# Fitting an antibody to zebrafish TBCCD1

How can an antibody cover exposed nonpolar side chains while satisfying the polar groups beside them? This site on TBCC domain-containing protein 1 (tbccd1) from Danio rerio poses that problem, mixing aromatic and aliphatic residues with charges, amides and accessible backbone.

Target sequence: PPGSRLVLMSQVCKQTLAKDSEKLNDVNIKLHRCSEAFIYLLSPLWSVTLDKCRNSTLVLGPVRTSVHIQSCENVRVVCVAGRLTIGGSFNCTIHSLTPTRPLLLPGNASLTLGPFHTQYPTLEDHMASAGLAVVPNLWNQPLLFGV

Starting antibody Fv: VH: QVQLVQSGAEVKKPGASVKVSCKASGYTFTRYAMNWMRQAPGQGLEWMGWINPILGEATYADKFQGRVTFTLDTSISTAYMELSRLRSDDTAVYYCARDYGFTWEFDYWGQGTLVTVSS VL: DVVMTQSPLSLPVTLGQPASISCRSSQSLVHSDGNTYLHWYLQKPGQSPQLLIYKVSNRDSGVPDRFSGSGSGTDFTLKISRVEAEDVGVYYCMQGTYYPYTFGQGTKLEIK

The two are predicted to dock like this:
Amino acid sequence: PPGSRLVLMSQVCKQTLAKDSEKLNDVNIKLHRCSEAFIYLLSPLWSVTLDKCRNSTLVLGPVRTSVHIQSCENVRVVCVAGRLTIGGSFNCTIHSLTPTRPLLLPGNASLTLGPFHTQYPTLEDHMASAGLAVVPNLWNQPLLFGV
Amino acid sequence: QVQLVQSGAEVKKPGASVKVSCKASGYTFTRYAMNWMRQAPGQGLEWMGWINPILGEATYADKFQGRVTFTLDTSISTAYMELSRLRSDDTAVYYCARDYGFTWEFDYWGQGTLVTVSS
Amino acid sequence: DVVMTQSPLSLPVTLGQPASISCRSSQSLVHSDGNTYLHWYLQKPGQSPQLLIYKVSNRDSGVPDRFSGSGSGTDFTLKISRVEAEDVGVYYCMQGTYYPYTFGQGTKLEIK
């Protein structure tokens, strides 16, 4: 069933990890303590959490529910997501398409938000399957909470 | 049917720059990463880095950081490699090669571009 | 950097005989995703390299079945069951698990 599986990707270091398999469809992803990594997960996903990642680039297929970025440093994220939450993160760049206001929690510094700017052949199909095909982009309307 | 056609040989003096082009055909240019390798005369292959068409960003091997720039022109399906502050030990054949599925399986290579650096 | 070491560096072979090339890495090439990104290329005289074997043992399209790859971890082997004249060139192993990605020194295969 959608959203019932968790895939943990821990301590991916100095590697490129690229997956576009239907086996990742509607999976919850947790990326933990990855460093100096290039991570491409080009499937429609249920949720994604980035925790304590450093010096890495992540390109995600459309995420139905939420992308949560916490305690990351010098990370670039490109995503389409239902919700986007960022906390405790330094020198990170997030390019997004999200129909909800990005939520900025305490502890962030030197964040850059920009609009979603990537394309791959099945992107539009993946956006439809994640329920994000025809939605407004609120990337530039962040909401600050607890600052 | 997949083809990577590189620009012609170059002769340069030390301190100059060179820009090599790699024109792709027979496939969807933005689905594959473009890698650059070089091969000095009588030597083996050396990976210089790659450029990701999804982001338009490049990753360079540490040895070349600060001297090499990779760019793309997706409108004409062409990748470029520019190497600056050339030295005599930069004399090599430079190759572009596409990367299938981010696995570094370089399934198609350009024909190579000889760059000669001499005073 | 991961160092890739090939042996032998020069391999004279009689036509129709088998050939074997060894490739060793300075650390395990098993990726965090479980795959082993060890590839083999052939550079024929005057040509650019061409992919032969990817991910240890998979032949690229159009590569004759006399070529086979094997190995795991840090030790890998390319075998040619019966060497033909068109097999002459330099064989390189290459790892794509850890950047910077690196090649072996090459093994020059020649016909005796």
């Amino acid at each position: 069933p959608p959203g019932s599986r968790l895939v943990l990707m821990s301590q991916v270091c100095k590697q490129t990890l690229a997956k576009d398999s239907e086996k990742l469809n509607d999976v919850n992803i947790k990326l933990h303590r990855c460093s100096e990594a290039f991570i491409y997960l080009l499937s429609p996903l249920w949720s994604v959490t980035l925790d304590k990642c450093r010096n890495s680039t992540l390109v995600l297929g459309p995420v139905r529910t939420s992308v949560h970025i916490q305690s990351c440093e010098n990370v670039r994220v490109v995503c389409v997501a239902g919700r986007l939450t960022i906390g405790g993160s330094f020198n990170c760049t997030i390019h997004s398409l999200t129909p909800t206001r990005p939520l900025l929690l305490p502890g962030n510094a030197s964040l850059t938000l920009g609009p979603f700017h990537t394309q791959y052949p099945t992107l539009e199909d993946h956006m439809a399957s994640a329920g994000l095909a025809v939605v407004p982009n609120l990337w530039n309307q962040p909401l600050l909470f607890g600052v | 049917q997949v083809q990577l056609v590189q620009s012609g040989a170059e002769v340069k003096k030390p301190g100059a720059s060179v820009k090599v082009s790699c024109k792709a055909s027979g496939y969807t240019f933005t689905r594959y990463a473009m890698n650059w390798m070089r091969q000095a005369p009588g030597q083996g292959l050396e990976w210089m880095g790659w450029i990701n068409p999804i982001l338009g960003e490049a990753t360079y091997a540490d040895k070349f950081q600060g001297r090499v720039t990779f760019t793309l022109d997706t409108s004409i399906s062409t990748a470029y490699m520019e190497l600056s502050r050339l030295r005599s030990d930069d004399t090599a054949v430079y190759y572009c090669a596409r990367d299938y599925g981010f696995t570094w399986e370089f399934d198609y290579w350009g024909q190579g571009t000889l760059v000669t650096v001499s005073s | 950097d991961v160092v890739m070491t090939q042996s032998p560096l020069s391999l004279p072979v009689t036509l129709g005989q088998p050939a074997s090339i060894s490739c060793r890495s300075s650390q395990s090439l098993v990726h965090s995703d479980g795959n082993t990104y060890l590839h083999w290329y052939l550079q024929k005289p005057g040509q650019s390299p061409q992919l032969l074997i990817y991910k240890v043992s998979n032949r690229d399209s159009g590569v004759p079945d006399r070529f086979s790859g094997s190995g795991s971890g840090t030790d890998f082997t390319l075998k040619i069951s019966r060497v033909e004249a068109e097999d002459v060139g330099v064989y390189y192993c290459m790892q794509g698990t850890y950047y910077p990605y690196t090649f072996g020194q090459g093994t020059k295969l020649e016909i005796k």

All structures and binding effects here are computed, and none has been tested experimentally. H: and L: mark the antibody's heavy and light chains, and unprefixed residues belong to the target. Numbering is sequential along each chain. Each mutant is compared with the parent sequence, meaning the best design so far.

## 1. H:N52I, H:I54N, H:E57I

Do these CDR-H2 replacements reduce affinity for the target? No, predicted affinity stays about the same, and the parent sequence is kept.

H:Ile52 still touches Tyr40 but cannot hydrogen-bond to it, and H:Ile57 touches Arg76 without the former salt bridge. H:Asn54 trades packing on Thr118 for a hydrogen bond to the Gln119 backbone. Gains and losses may cancel.

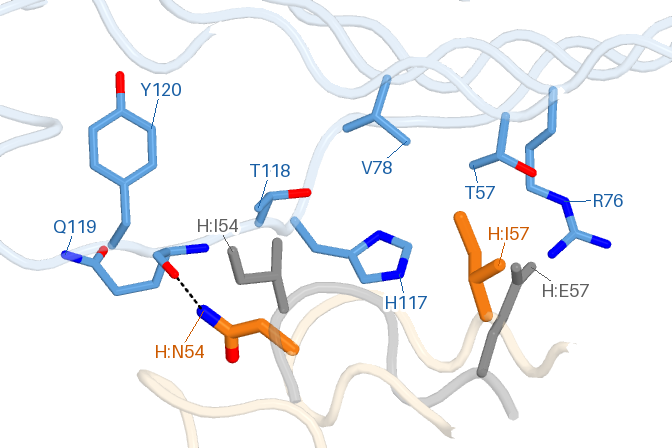
H:I54N and H:E57I near Arg76, Thr118 and Gln119, with old side chains gray, new ones orange and target residues blue. Here and below, any dashes link polar atoms that lie close in one sampled model; the discussion ignores those that don't recur across predictions.

## 2. H:N52S, H:L55F, H:E57I, H:A58T, H:T103K

Is binding lower or higher after these replacements? Higher, by prediction, and this mutant becomes the parent sequence.

H:Leu55 touched only Val59, whereas H:Phe55 also reaches Val78 and Thr118. H:Ile57 gives up the Arg76 salt bridge to lie against Phe38 and Thr57. H:Ser52 loses the Tyr40 hydrogen bond, H:Thr58 grazes Phe38, and H:Lys103 makes no lasting contact. Elsewhere, L:Asp33 loses its salt bridge to Lys19. Broader nonpolar contact plausibly outweighs the polar losses, though no replacement is isolated.

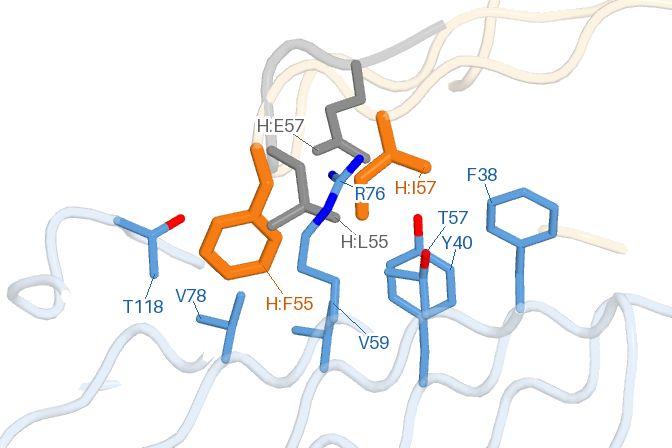
H:L55F and H:E57I with Phe38, Thr57, Val59, Val78 and Thr118.

## 3. H:R31L, H:W50Y, L:H31I, L:S32Q

Would you expect these replacements to help the antibody engage? No, they are predicted to hinder it greatly, and are dropped.

In the parent sequence, H:Arg31 touches Pro121 and H:Trp50 touches Phe38. In CDR-L1, L:His31 hydrogen-bonds to the Thr16 backbone and L:Ser32 to Gln15. Isoleucine cannot supply histidine's bond, but the mutant cannot be placed reliably, so the cause is uncertain.

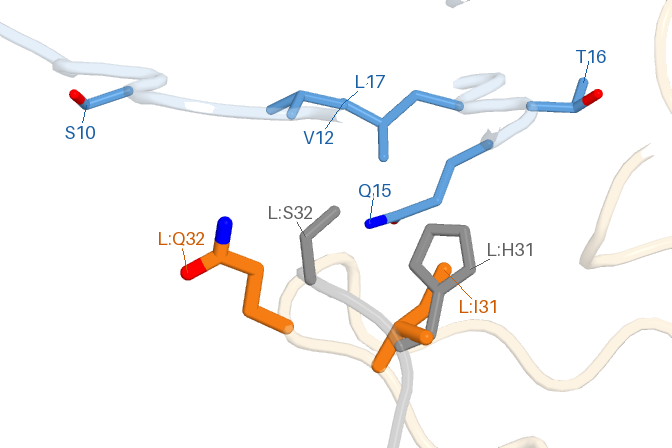
L:H31I and L:S32Q with Gln15, Thr16 and Leu17.

## 4. H:S52R, H:I57S, L:H31L, L:D33L, L:Y99N

How does this mutant compare with the parent sequence? It is predicted to underperform by a wide margin and is discarded.

No dependable pose emerges. The replacements remove the L:His31 ring, the H:Ile57 side chain against Phe38, and the L:Tyr99 ring that meets Lys14, Gln15 and Phe38. Any of these could matter, as could the changes at H:Ser52 and L:Asp33, which only skimmed the target.

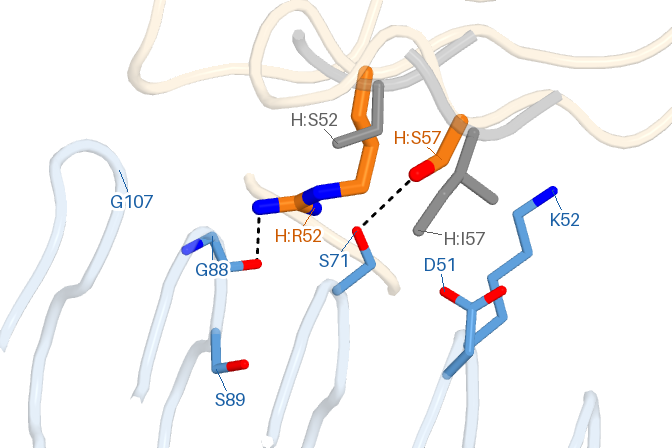
H:I57S and H:S52R with Asp51, Lys52 and Ser71, the parent antibody overlaid on the mutant's pose.

## 5. H:I57T, H:T58E, H:T59K, H:E105Y, L:N35K

Would this mutant bind any differently? Yes, more strongly in the model, and it becomes the parent sequence.

H:Thr57 exchanges isoleucine's packing for a hydrogen bond to Tyr40, perhaps giving that hydroxyl a useful partner. H:Lys59 rests on Phe38 as threonine did, and H:Glu58 still only brushes it. H:Tyr105 and L:Lys35 make no persistent contact. The credit belongs to the group.

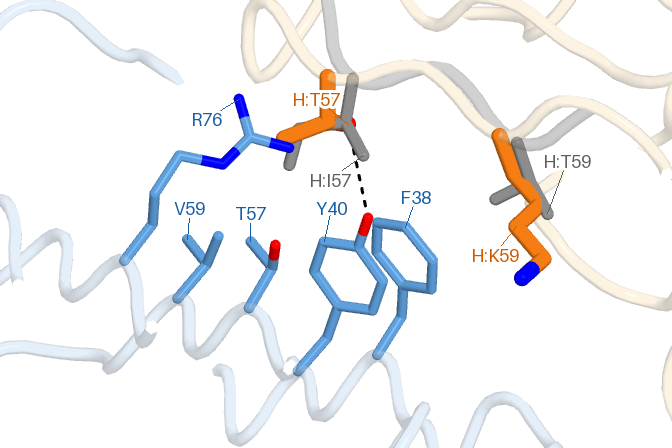
H:I57T and H:T59K with Phe38, Tyr40 and Arg76.

## 6. H:Y105E, L:D33E

Does this pair reduce affinity? No, computed affinity is essentially unchanged, so the parent sequence stays.

The longer L:Glu33 settles against Leu17, which aspartate scarcely reached, while the L:Thr97 backbone loses a hydrogen bond to Gln15. Neither residue at H:105 holds a contact.

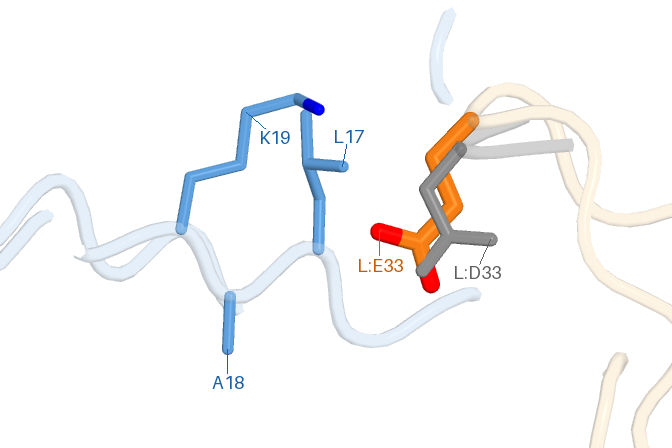
L:D33E with Leu17, Ala18 and Lys19.

## 7. H:W50D, L:Y98H

Is binding lower or higher after these replacements? Predicted binding is much lower, and neither is kept.

H:Trp50 covered Phe38, and L:Tyr98 in CDR-L3 lay against Gln15. A small, charged aspartate is probably a poor substitute for an indole beside a phenyl ring. Without a trustworthy pose or separate tests, however, either replacement could be responsible.

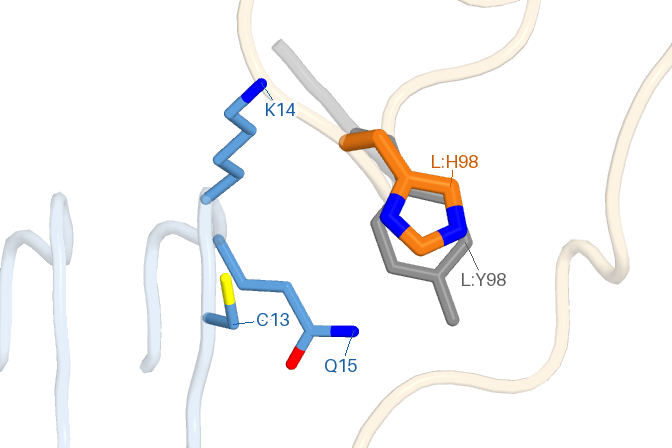
L:Y98H with Cys13, Lys14 and Gln15.

## 8. H:F55Y, L:H31T

Would you expect this pair to help engagement? No, the model predicts a severe setback, and the parent sequence stands.

H:Phe55 now sits among Tyr40, Leu42, Val59 and Thr118, where an added hydroxyl might be costly to bury. Threonine may be too short to reproduce the contacts of L:His31 with Gln15, Thr16 and Leu17. The mutant's placement is too uncertain to distinguish these explanations.

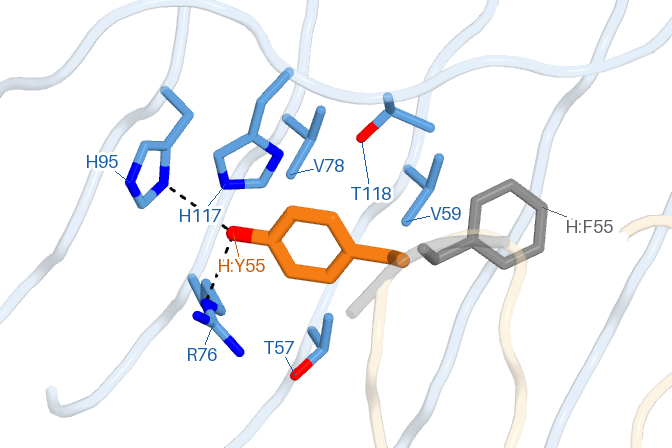
H:F55Y with Val59, Val78 and Thr118.

## 9. H:A33V, H:S52N, H:Y105E

How do these replacements affect the antibody? It probably matches the parent sequence in predicted binding, and they are not adopted.

H:Asn52 regains its hydrogen bond to Tyr40 and H:Phe102 reaches Leu42, while H:Arg31 leaves Pro121. H:Val33 and H:Glu105 have no stable target partners. An added hydrogen bond need not bring a net gain.

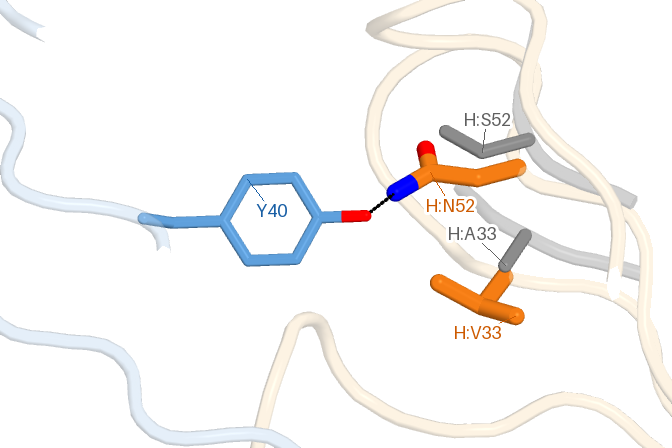
H:S52N and H:A33V with Tyr40.

## 10. H:A33V, H:K103R, H:Y105E

Would this combination bind differently from the parent sequence? Yes, it is predicted to bind more strongly, and all three replacements carry forward.

None of these CDR-H1 and CDR-H3 positions touches the target consistently, before or after, so contacts do not explain the gain. Comparison with mutant 9 suggests a role for H:Arg103, but the two mutants also differ at H:52.

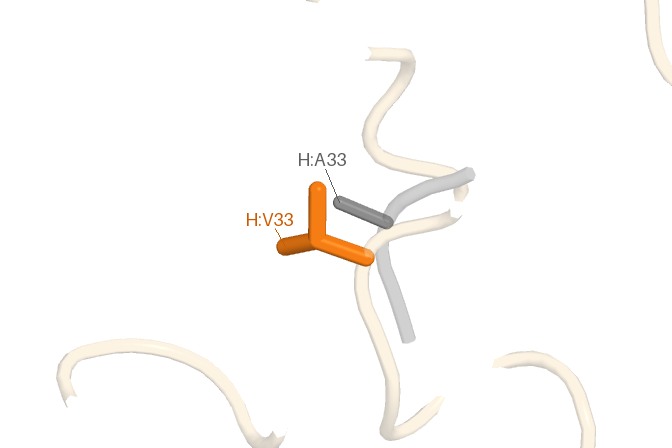
H:A33V, with no target residue close enough to draw.

## 11. H:T30S, H:G56D

Do these replacements reduce affinity? No, modelled affinity holds about level, and the parent sequence is retained.

H:Ser30, like threonine before it, has no regular contact. H:Asp56 adds a carboxylate near Arg76 and His117 but hardly meets either.

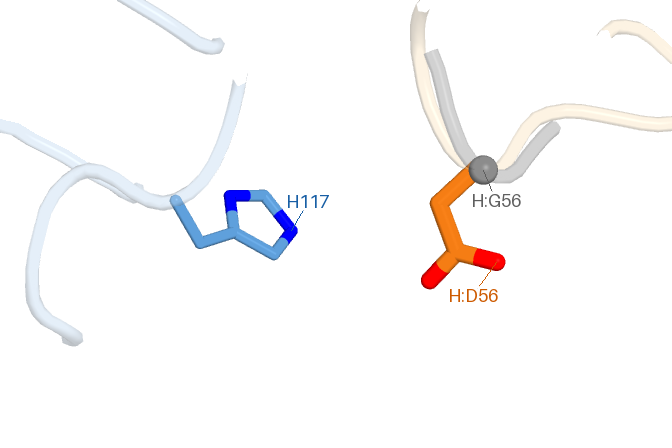
H:G56D with His117.

## 12. H:F102I, L:Y98W

Is binding lower or higher with this pair? Lower, by prediction, so both are set aside.

H:Ile102 in CDR-H3 keeps the Tyr40 contact and adds Ala18, while L:Trp98 preserves contact with Lys14 and Gln15. H:Glu58 even gains a salt bridge to Arg76. These contacts do not account for the decline, although the original rings may simply fit better.

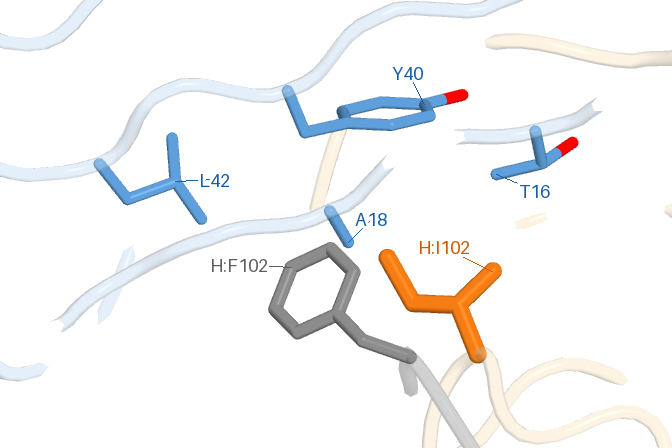
H:F102I with Thr16, Ala18, Tyr40 and Leu42.

## 13. H:T30S

Would you expect this replacement alone to help? No, predicted engagement seems unaffected, and it is not kept.

This CDR-H1 position loses a methyl group that had no steady target partner. H:Trp104 slips off Thr16 without evident cost.

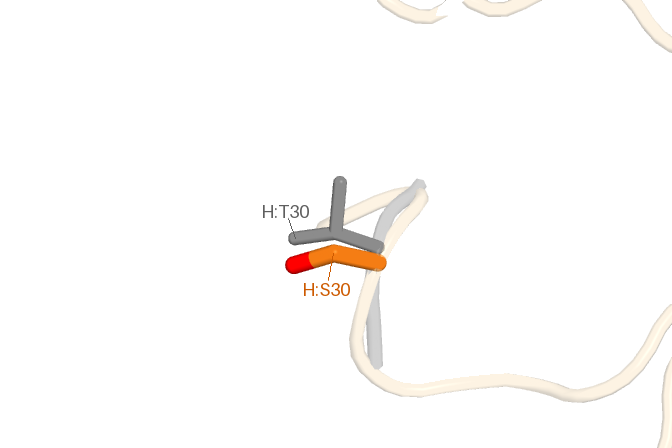
H:T30S, with no target residue within drawing range.

## 14. H:M34I, H:G56D, L:G34D

How does this mutant measure up? Its computed binding roughly matches that of the parent sequence, which remains in place.

Neither H:34 nor L:34 engages the target before or after. H:Asp56 merely grazes Arg76, and a new contact between L:Asp33 and Leu17 brings no apparent advantage.

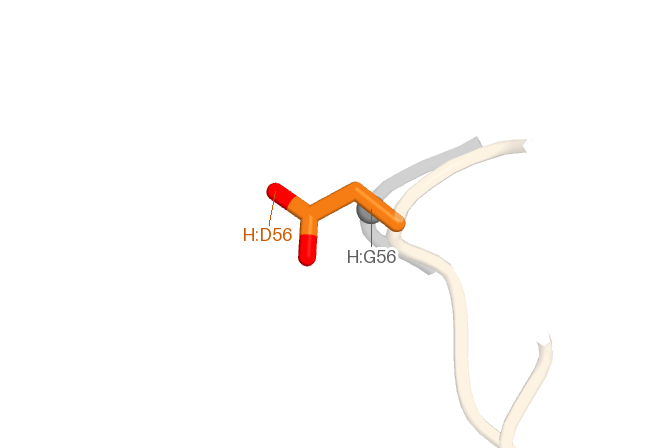
H:G56D, with no target residue near enough to show.

## What the target favors

Mutant 10 is the best overall, with far better predicted binding than the start and a moderately confident interface. It carries H:A33V, H:N52S, H:L55F, H:E57T, H:A58E, H:T59K, H:T103R and L:N35K.

Final sequence: VH: QVQLVQSGAEVKKPGASVKVSCKASGYTFTRYVMNWMRQAPGQGLEWMGWISPIFGTEKYADKFQGRVTFTLDTSISTAYMELSRLRSDDTAVYYCARDYGFRWEFDYWGQGTLVTVSS VL: DVVMTQSPLSLPVTLGQPASISCRSSQSLVHSDGKTYLHWYLQKPGQSPQLLIYKVSNRDSGVPDRFSGSGSGTDFTLKISRVEAEDVGVYYCMQGTYYPYTFGQGTKLEIK

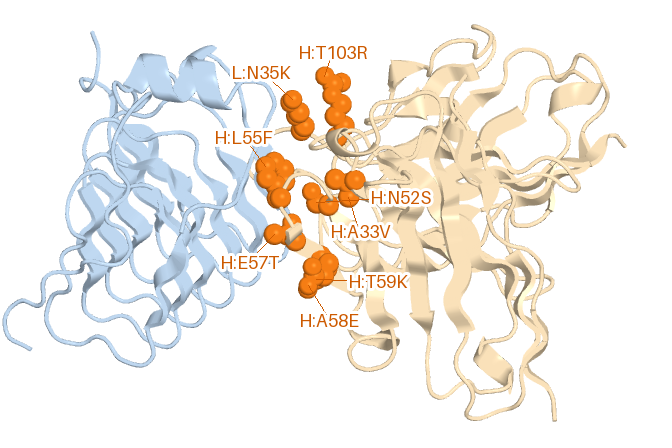
The final complex, with the target pale blue, the antibody pale orange and side chains that differ from the start as orange spheres.

On the heavy chain, the predictions favor aromatic cover for the target's nonpolar strand residues: H:Trp50 on Phe38, H:Phe102 on Tyr40, and H:Phe55 across Tyr40, Leu42 and Val59. Alongside them, H:Thr57 offers Tyr40 a small hydrogen-bonding partner and H:Lys59 lies against Phe38.

On the light chain, they favor rings and polar groups along Lys14 to Leu17. L:His31 and L:Tyr99 combine packing with hydrogen bonds to the target backbone, supported by L:Ser32 and L:Tyr98 at Gln15.

The starting salt bridges appear dispensable. Avoid replacing L:His31 or the aromatic residues named here, since every mutant that did so had weaker predicted binding, although none of those replacements was tested alone.